Side-chain choices in a minibinder against FlhD

How does a small helical protein cover exposed hydrophobic side chains when charged ones stand right beside them? That is the problem at this site on FlhD, a flagellar transcriptional regulator from Cupriavidus necator. Burying nonpolar surface is generally favorable, but taking water away from a charge is costly unless it finds a partner.

The target sequence is: MESSEVLQEIREVNLAYLLLAQRLVRENQVEAMFRLGVSKEIADILAKLTSAQLVKLAASNMVLCRFRFDDHALLSTLTHTAKSHDMQQIHAAILLARQPVESLN

The starting minibinder, 88 residues long, is: SYYLKIFLGMTPEELSKLIQEAADEMGKFMPEMRKVLIKPREEAIEAAESEEELKAGLIQILMEAIGFAIRQGWNSKEIMDKALAKVQ

Here is the predicted structure of the unmutated complex.
């Protein structure tokens, strides 16, 4: 993929994200803060941006939204062809997260 | 990661109740939080296809609630400890 195509795709993702975020903060600010992981200050700004300002902000060369998962275990379960050893470790971590109740009984 | 270890040892029923108790405690600071935490819980219950998936979704809600409290400048430890104390 050409470098200019990647930058255009990033900007398109950013615009879609910002439009959604603005809609969410306008509809229910506290729910939006929780779901987006943004402060009230950022939510206030997002709610007030004009369409022109949204387009300008979206024109970043960096993707504006962030992964919320710091631990890759859950993300790695989405790969259906992951290495057997890695999958076993991921499954064990997930099972330990989901099975300790049974072991306590 | 202190609370994550505690949550990992809880049942989905206990985690669901903990979300309710956390919502009540956070609602003392910001009343909207009672509804904000409950909706994702019901979504996780409806969407889950296994007990493991349900538990992970409920724990995620609790971890996000802790982060929200920290961002508000609330005492997240006090909030969560009070909520945990009400879960048998």
């Amino acid at each position: 993929m050409e470098s200019s195509e990647v930058l255009q795709e990033i900007r398109e993702v950013n615009l879609a994200y910002l439009l959604l975020a603005q809609r969410l903060v306008r509809e229910n600010q506290v729910e939006a803060m929780f779901r987006l992981g943004v402060s009230k200050e950022i939510a206030d700004i997002l709610a007030k941006l004009t369409s022109a300002q949204l387009v300008k902000l979206a024109a970043s060369n960096m993707v504006l939204c962030r992964f919320r998962f710091d631990d890759h275990a859950l993300l790695s379960t989405l790969t259906h062809t992951a290495k057997s050893h890695d999958m076993q470790q991921i499954h064990a971590a997930i099972l330990l997260a989901r099975q300790p109740v049974e072991s306590l009984n | 990661s202190y609370y994550l270890k505690i949550f990992l040892g809880m049942t989905p029923e206990e985690l669901s109740k903990l979300i309710q108790e956390a919502a009540d405690e956070m609602g003392k600071f910001m009343p909207e939080m009672r509804k904000v935490l409950i909706k994702p819980r019901e979504e996780a219950i409806e969407a889950a296809e296994s007990e493991e998936e349900l538990k992970a979704g409920l724990i995620q809600i609790l971890m996000e609630a802790i982060g929200f409290a920290i961002r508000q400048g609330w005492n997240s430890k006090e909030i969560m400890d009070k909520a945990l104390a009400k879960v048998q």

Every structure and outcome here comes from computation, with nothing measured in an assay. Each mutant is compared with the template, the best design so far, and its substitutions carry forward only if it becomes the new template.

Q: What does P40V+R41H+E52Q do to the starting binder?

A: It is predicted to bind far better and becomes the template. In binder helix 3, P40 only grazes target F34 and R35, whereas V40 rests against F34 and restores the backbone NH that proline lacks. Position 41 has no steady contact either way, and position 52, in helix 4, gives up a faint touch on target I94. The binder repositions, bringing its M33 onto target V30 and F34. Valine is a plausible contributor, but this mutant cannot apportion the credit.

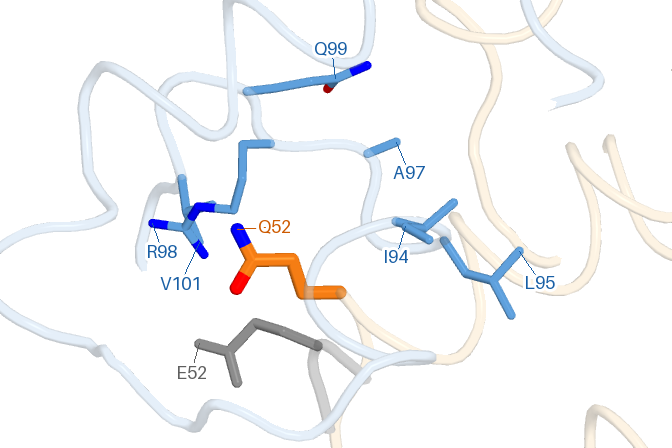
E52Q, with the old side chain gray, the new one orange, and target residues including I94 and R98 blue. In every panel, a dashed line is a polar contact in that particular model; the discussion ignores those that don't recur across predictions.

Q: What happens with Q52E alone?

A: The mutant is predicted to bind worse. E52 hydrogen-bonds to target T81, where glutamine has no steady partner, but the binder moves and its M33 leaves target V30. Glutamine therefore seems to supply part of the preceding gain, perhaps through the binder's overall placement.

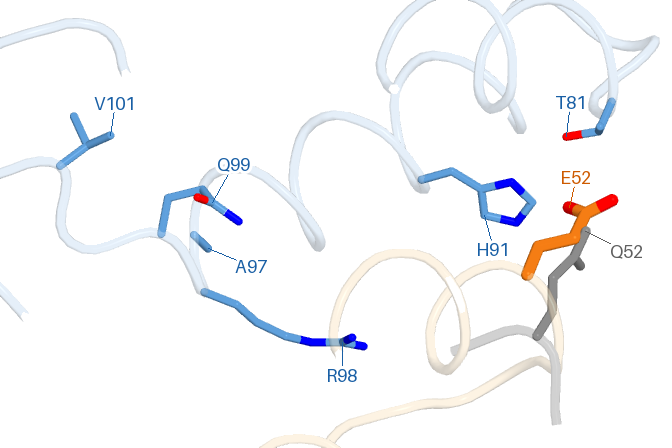
Q52E, shown with target T81, H91 and R98.

Q: How does E32W+E64F fare?

A: It is a poorer predicted binder. In helix 3, W32 keeps the contact with target V30 and adds a hydrogen bond to N28. In helix 4, F64 still meets target F34 and R68 but cannot form glutamate's salt bridge with the arginine. Losing that pairing may outweigh the added aromatic surface, though tryptophan could share the blame.

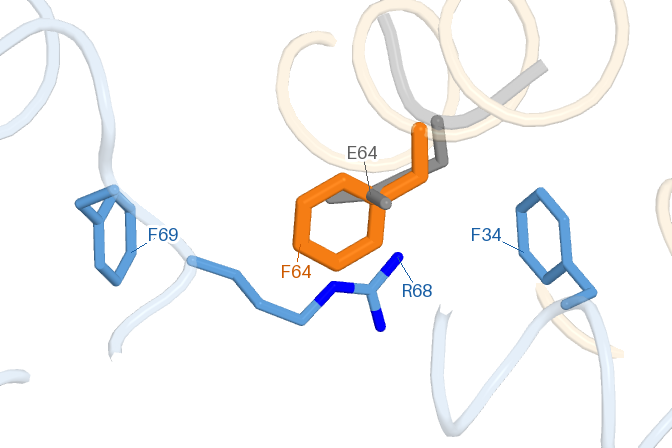
E64F beside target F34, R68 and F69.

Q: What about M33H+S50T+E64D?

A: Predicted binding is about the same. The shorter D64 preserves the salt bridge to target R68, and T50, in a loop, reaches target T81. The more polar H33 only skims target V30 and F34, which methionine covers. Small gains and losses may cancel.

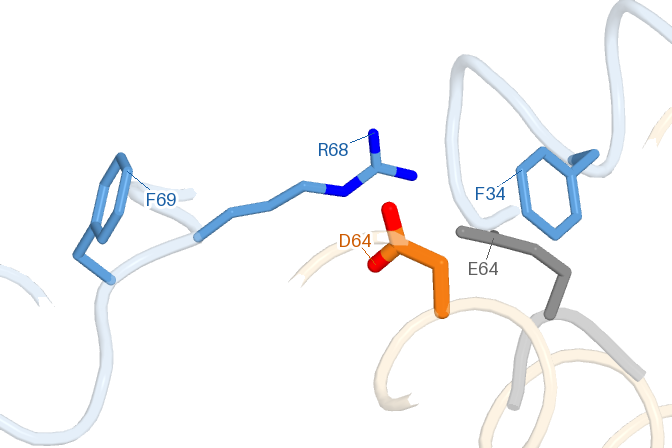
E64D beside target F34, R68 and F69.

Q: What does M33I do?

A: It is predicted to boost binding, and I33 joins the template. Both side chains contact target V30 and F34, but branched, less flexible isoleucine may fit this nonpolar patch with less loss of freedom. Binder F68 also reaches target V30, and binder Q52 meets target T81.

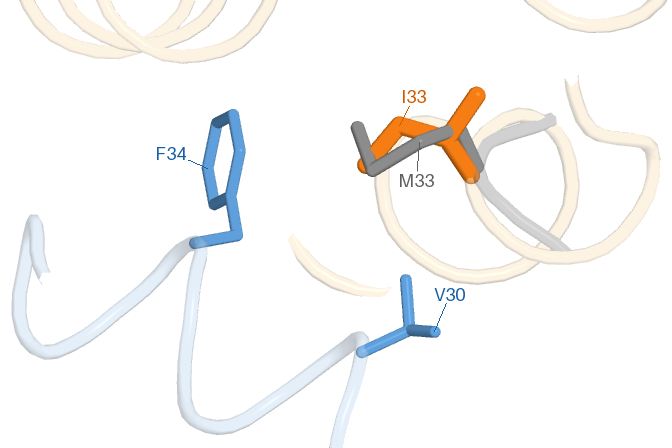
M33I with target V30 and F34, the old binder overlaid on the new pose.

Q: Where does Q20I+Q52E land?

A: Predicted binding hardly changes. In helix 2, I20 only brushes target V101, so its added hydrophobicity appears to find little use. Position 52 trades target T77 and T81 for A82, and binder F68 slips off target V30 while new contacts form elsewhere.

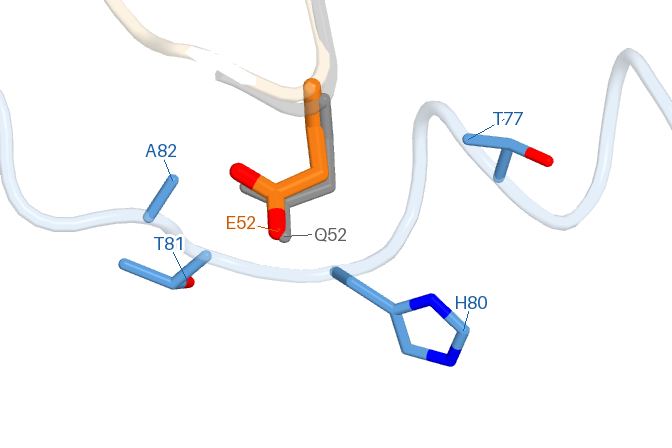
Q52E among target T77, H80, T81 and A82.

Q: What follows from M30I+E32W?

A: The result is a large predicted loss. Loop residue I30 still touches target V30, and W32 again hydrogen-bonds to target N28, but binder V36 and F68 both lose V30. The new shapes may crowd their neighbors off that valine. W32 now appears in two poorer mutants, though never alone.

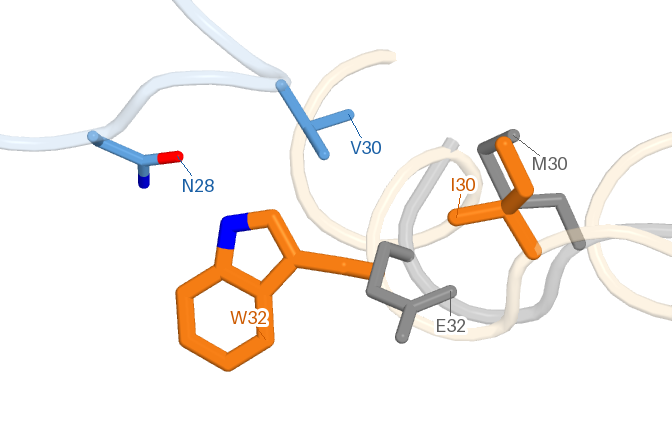
E32W and M30I beside target N28 and V30.

Q: How does V40N+S50V compare?

A: It is predicted to bind far worse. N40 still lies against target F34, while position 50 has no steady contact before or after. The binder shifts, its V36 leaving target V30 and its E43 approaching the like charge of target E31. A polar amide against the phenyl ring is the likelier culprit, although an effect on the loop remains possible.

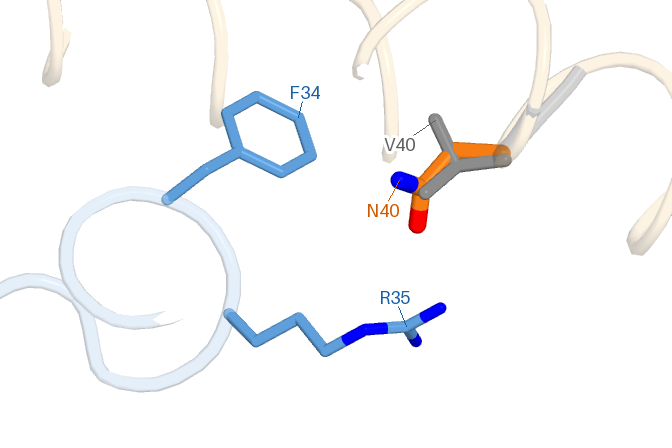
V40N with target F34 and R35, the old binder overlaid on the new pose.

Q: What comes of I33L+Q52N+A65Y?

A: The combination is predicted to diminish binding. L33 holds target V30 but loses F34, and Y65 in helix 4, for all its size, only grazes F34 as alanine does. N52 hydrogen-bonds to the target backbone at T77 and H80, yet binder V36 and F68 move off target V30. Thinner coverage of the nonpolar patch may outweigh the new bonds.

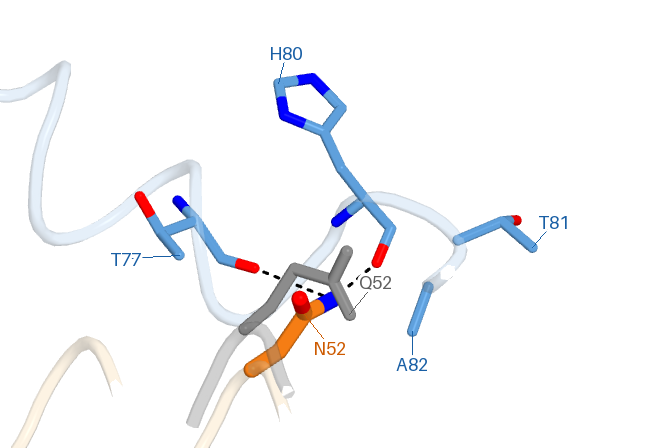
Q52N among target T77, H80, T81 and A82.

Q: And E51D+Q52S?

A: This gives a slight predicted loss. Neither acid at binder position 51 has a steady partner. S52 replaces glutamine's packing with hydrogen bonds to target T81 and the backbone of T77. The binder also resettles with its E49 near target D86, a possible source of repulsion.

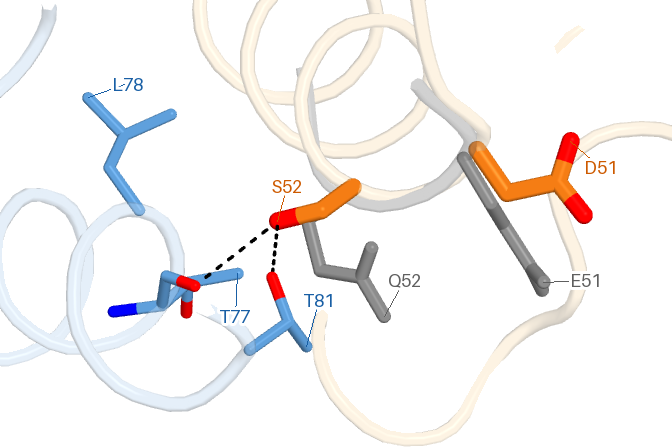
Q52S and E51D with target T77, L78 and T81, the old binder overlaid on the new pose.

Q: What is the effect of Q20N+E43Y+E64M?

A: The mutant is a poorer predicted binder. Position 20 stays out of steady contact. Y43, in helix 3, gives up the salt bridge to target R35 and lies against R98, while M64 gives up the bridge to target R68 and meets F34, R35 and V101. Both arginines lose their acidic partners, and the new packing probably fails to repay that.

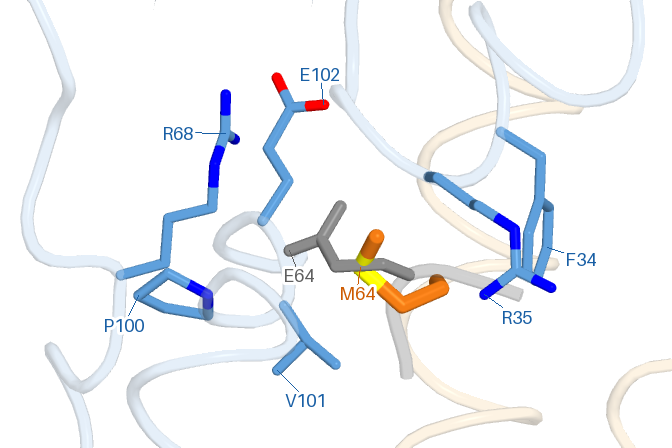
E64M, shown with target F34, R35, R68 and V101.

Q: What does R71S do?

A: It is predicted to bind worse. The long arginine in helix 4 reaches G37 in a target loop, whereas serine makes no steady contact, and binder F68 also loses target V30. With no salt bridge involved, reach may matter more than charge here.

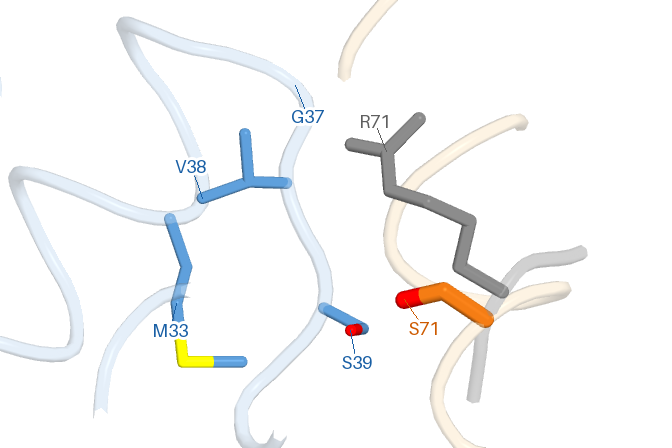
R71S near target M33, G37, V38 and S39.

Q: How does E13A+S50T fare?

A: It brings a slight predicted gain and becomes the template. In helix 2, E13 has no steady contact, whereas the small, helix-favoring A13 nestles against target A93. T50 makes a glancing contact with target M87. Closer packing at position 13 is a reasonable explanation, but the two substitutions arrive together.

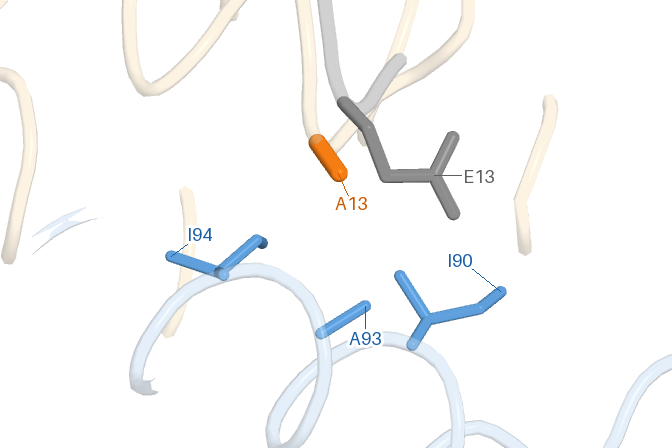
E13A beside target I90, A93 and I94.

Q: What happens with Q20E+H41E?

A: Predicted binding stays level. In this template, Q20 already contacts target R98 and H41 grazes it. Both new glutamates form salt bridges with that arginine, but binder E42 loses its own. The acids appear to compete for one charge.

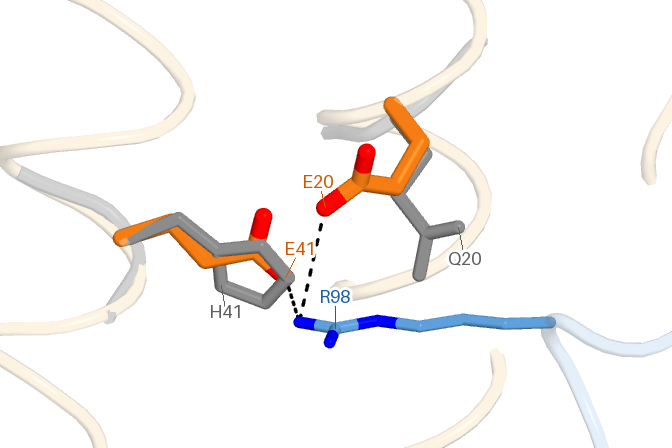
Q20E and H41E around target R98.

Q: What about A13E+Q52E?

A: The mutant is predicted to bind far worse. E13 loses alanine's contact with target A93, and E52 exchanges light touches around target T77 to A82 for a salt bridge with K83. The binder moves, separating its S16 from target I94 and its E42 from target R98. Loosening helix 2 may contribute, but Q20I+Q52E carries both glutamates without penalty, so the size of the loss is not well explained.

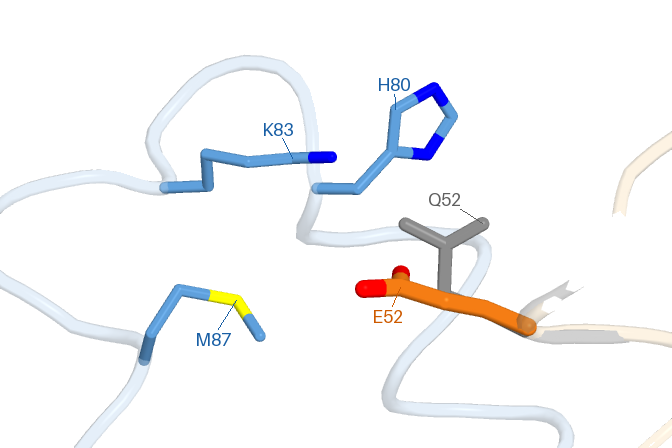
Q52E with target H80, K83 and M87, the old binder overlaid on the new pose.

Q: Where does I33M+T50S+Q52E land?

A: There is no clear predicted change. Binder M33 retains target V30 and F34, S50 meets target A82, and E52 lies against target T77 and H80. Earlier single substitutions favor I33 and Q52, so those preferences seem to depend on the surrounding sequence, which here includes A13.

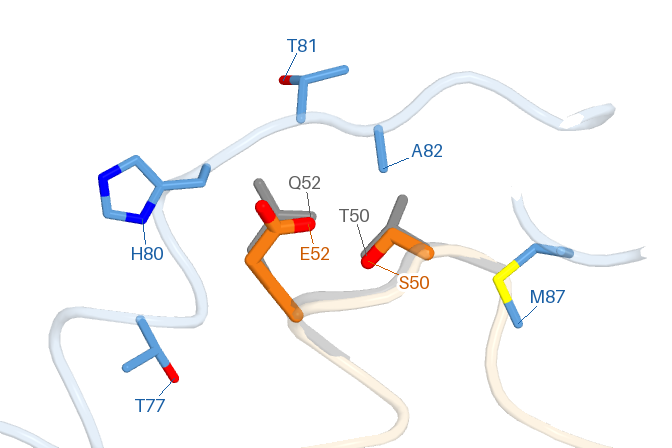
Q52E and T50S with target T77, H80, A82 and M87.

Q: How does Q52E+Q60L compare?

A: It is predicted to bind about as well as the template. In helix 4, L60 keeps glutamine's contact with target F69 and adds R68, while E52 settles against target T77. Binder I33 loses target V30, which may offset the additions.

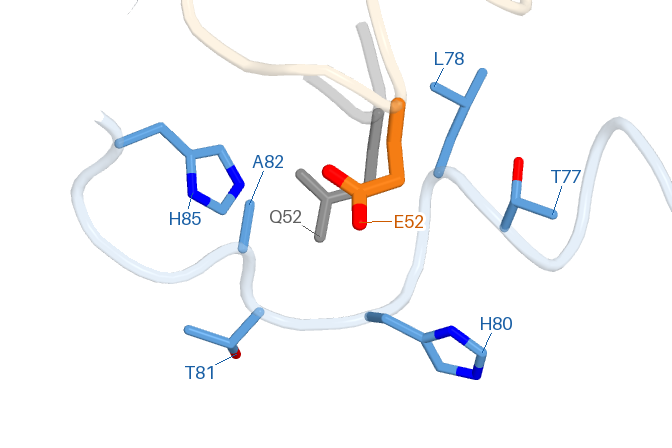
Q52E near target T77, L78, H80 and T81.

The best design of the series carries E13A+M33I+P40V+R41H+S50T+E52Q. It is predicted to bind far better than the start, with moderate confidence in the modelled interface.

Its sequence is: SYYLKIFLGMTPAELSKLIQEAADEMGKFMPEIRKVLIKVHEEAIEAAETEQELKAGLIQILMEAIGFAIRQGWNSKEIMDKALAKVQ

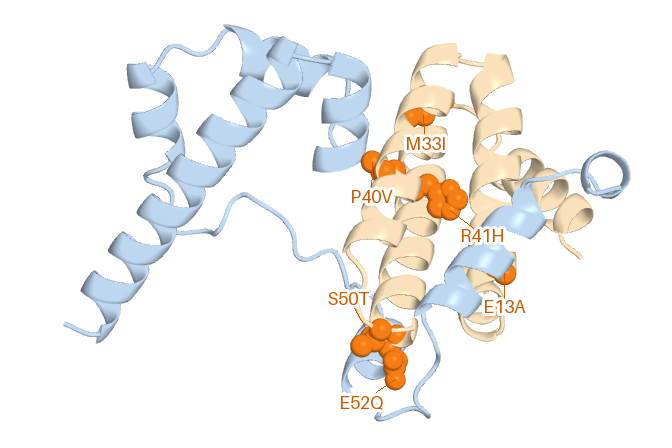
The final complex, with the target pale blue, the binder pale orange, and side chains that differ from the start as orange spheres.

The predictions favor close nonpolar coverage of target V30 and F34, supplied by binder M30, I33, V36, L37, V40 and F68. Valine suits position 40, and isoleucine suits 33, with methionine tolerated in some settings. Around that patch they favor complementary charges: binder K39 for target E31, E43 for target R35, and an acid at 64 for target R68. The long R71 extends the interface to target G37. On a second surface, a small residue at binder position 13 appears to suit target A93, and binder E42 seems sufficient for target R98. Glutamine is the safer choice at binder position 52, although glutamate is often tolerated.

The predictions argue against shortening binder R71 to serine and, on the evidence of combined substitutions, against proline or asparagine at 40, tryptophan at 32, and uncharged replacements for the acids at 43 and 64. They favor keeping the nonpolar patch covered and its neighboring arginines paired over adding hydrogen bonds at the edges.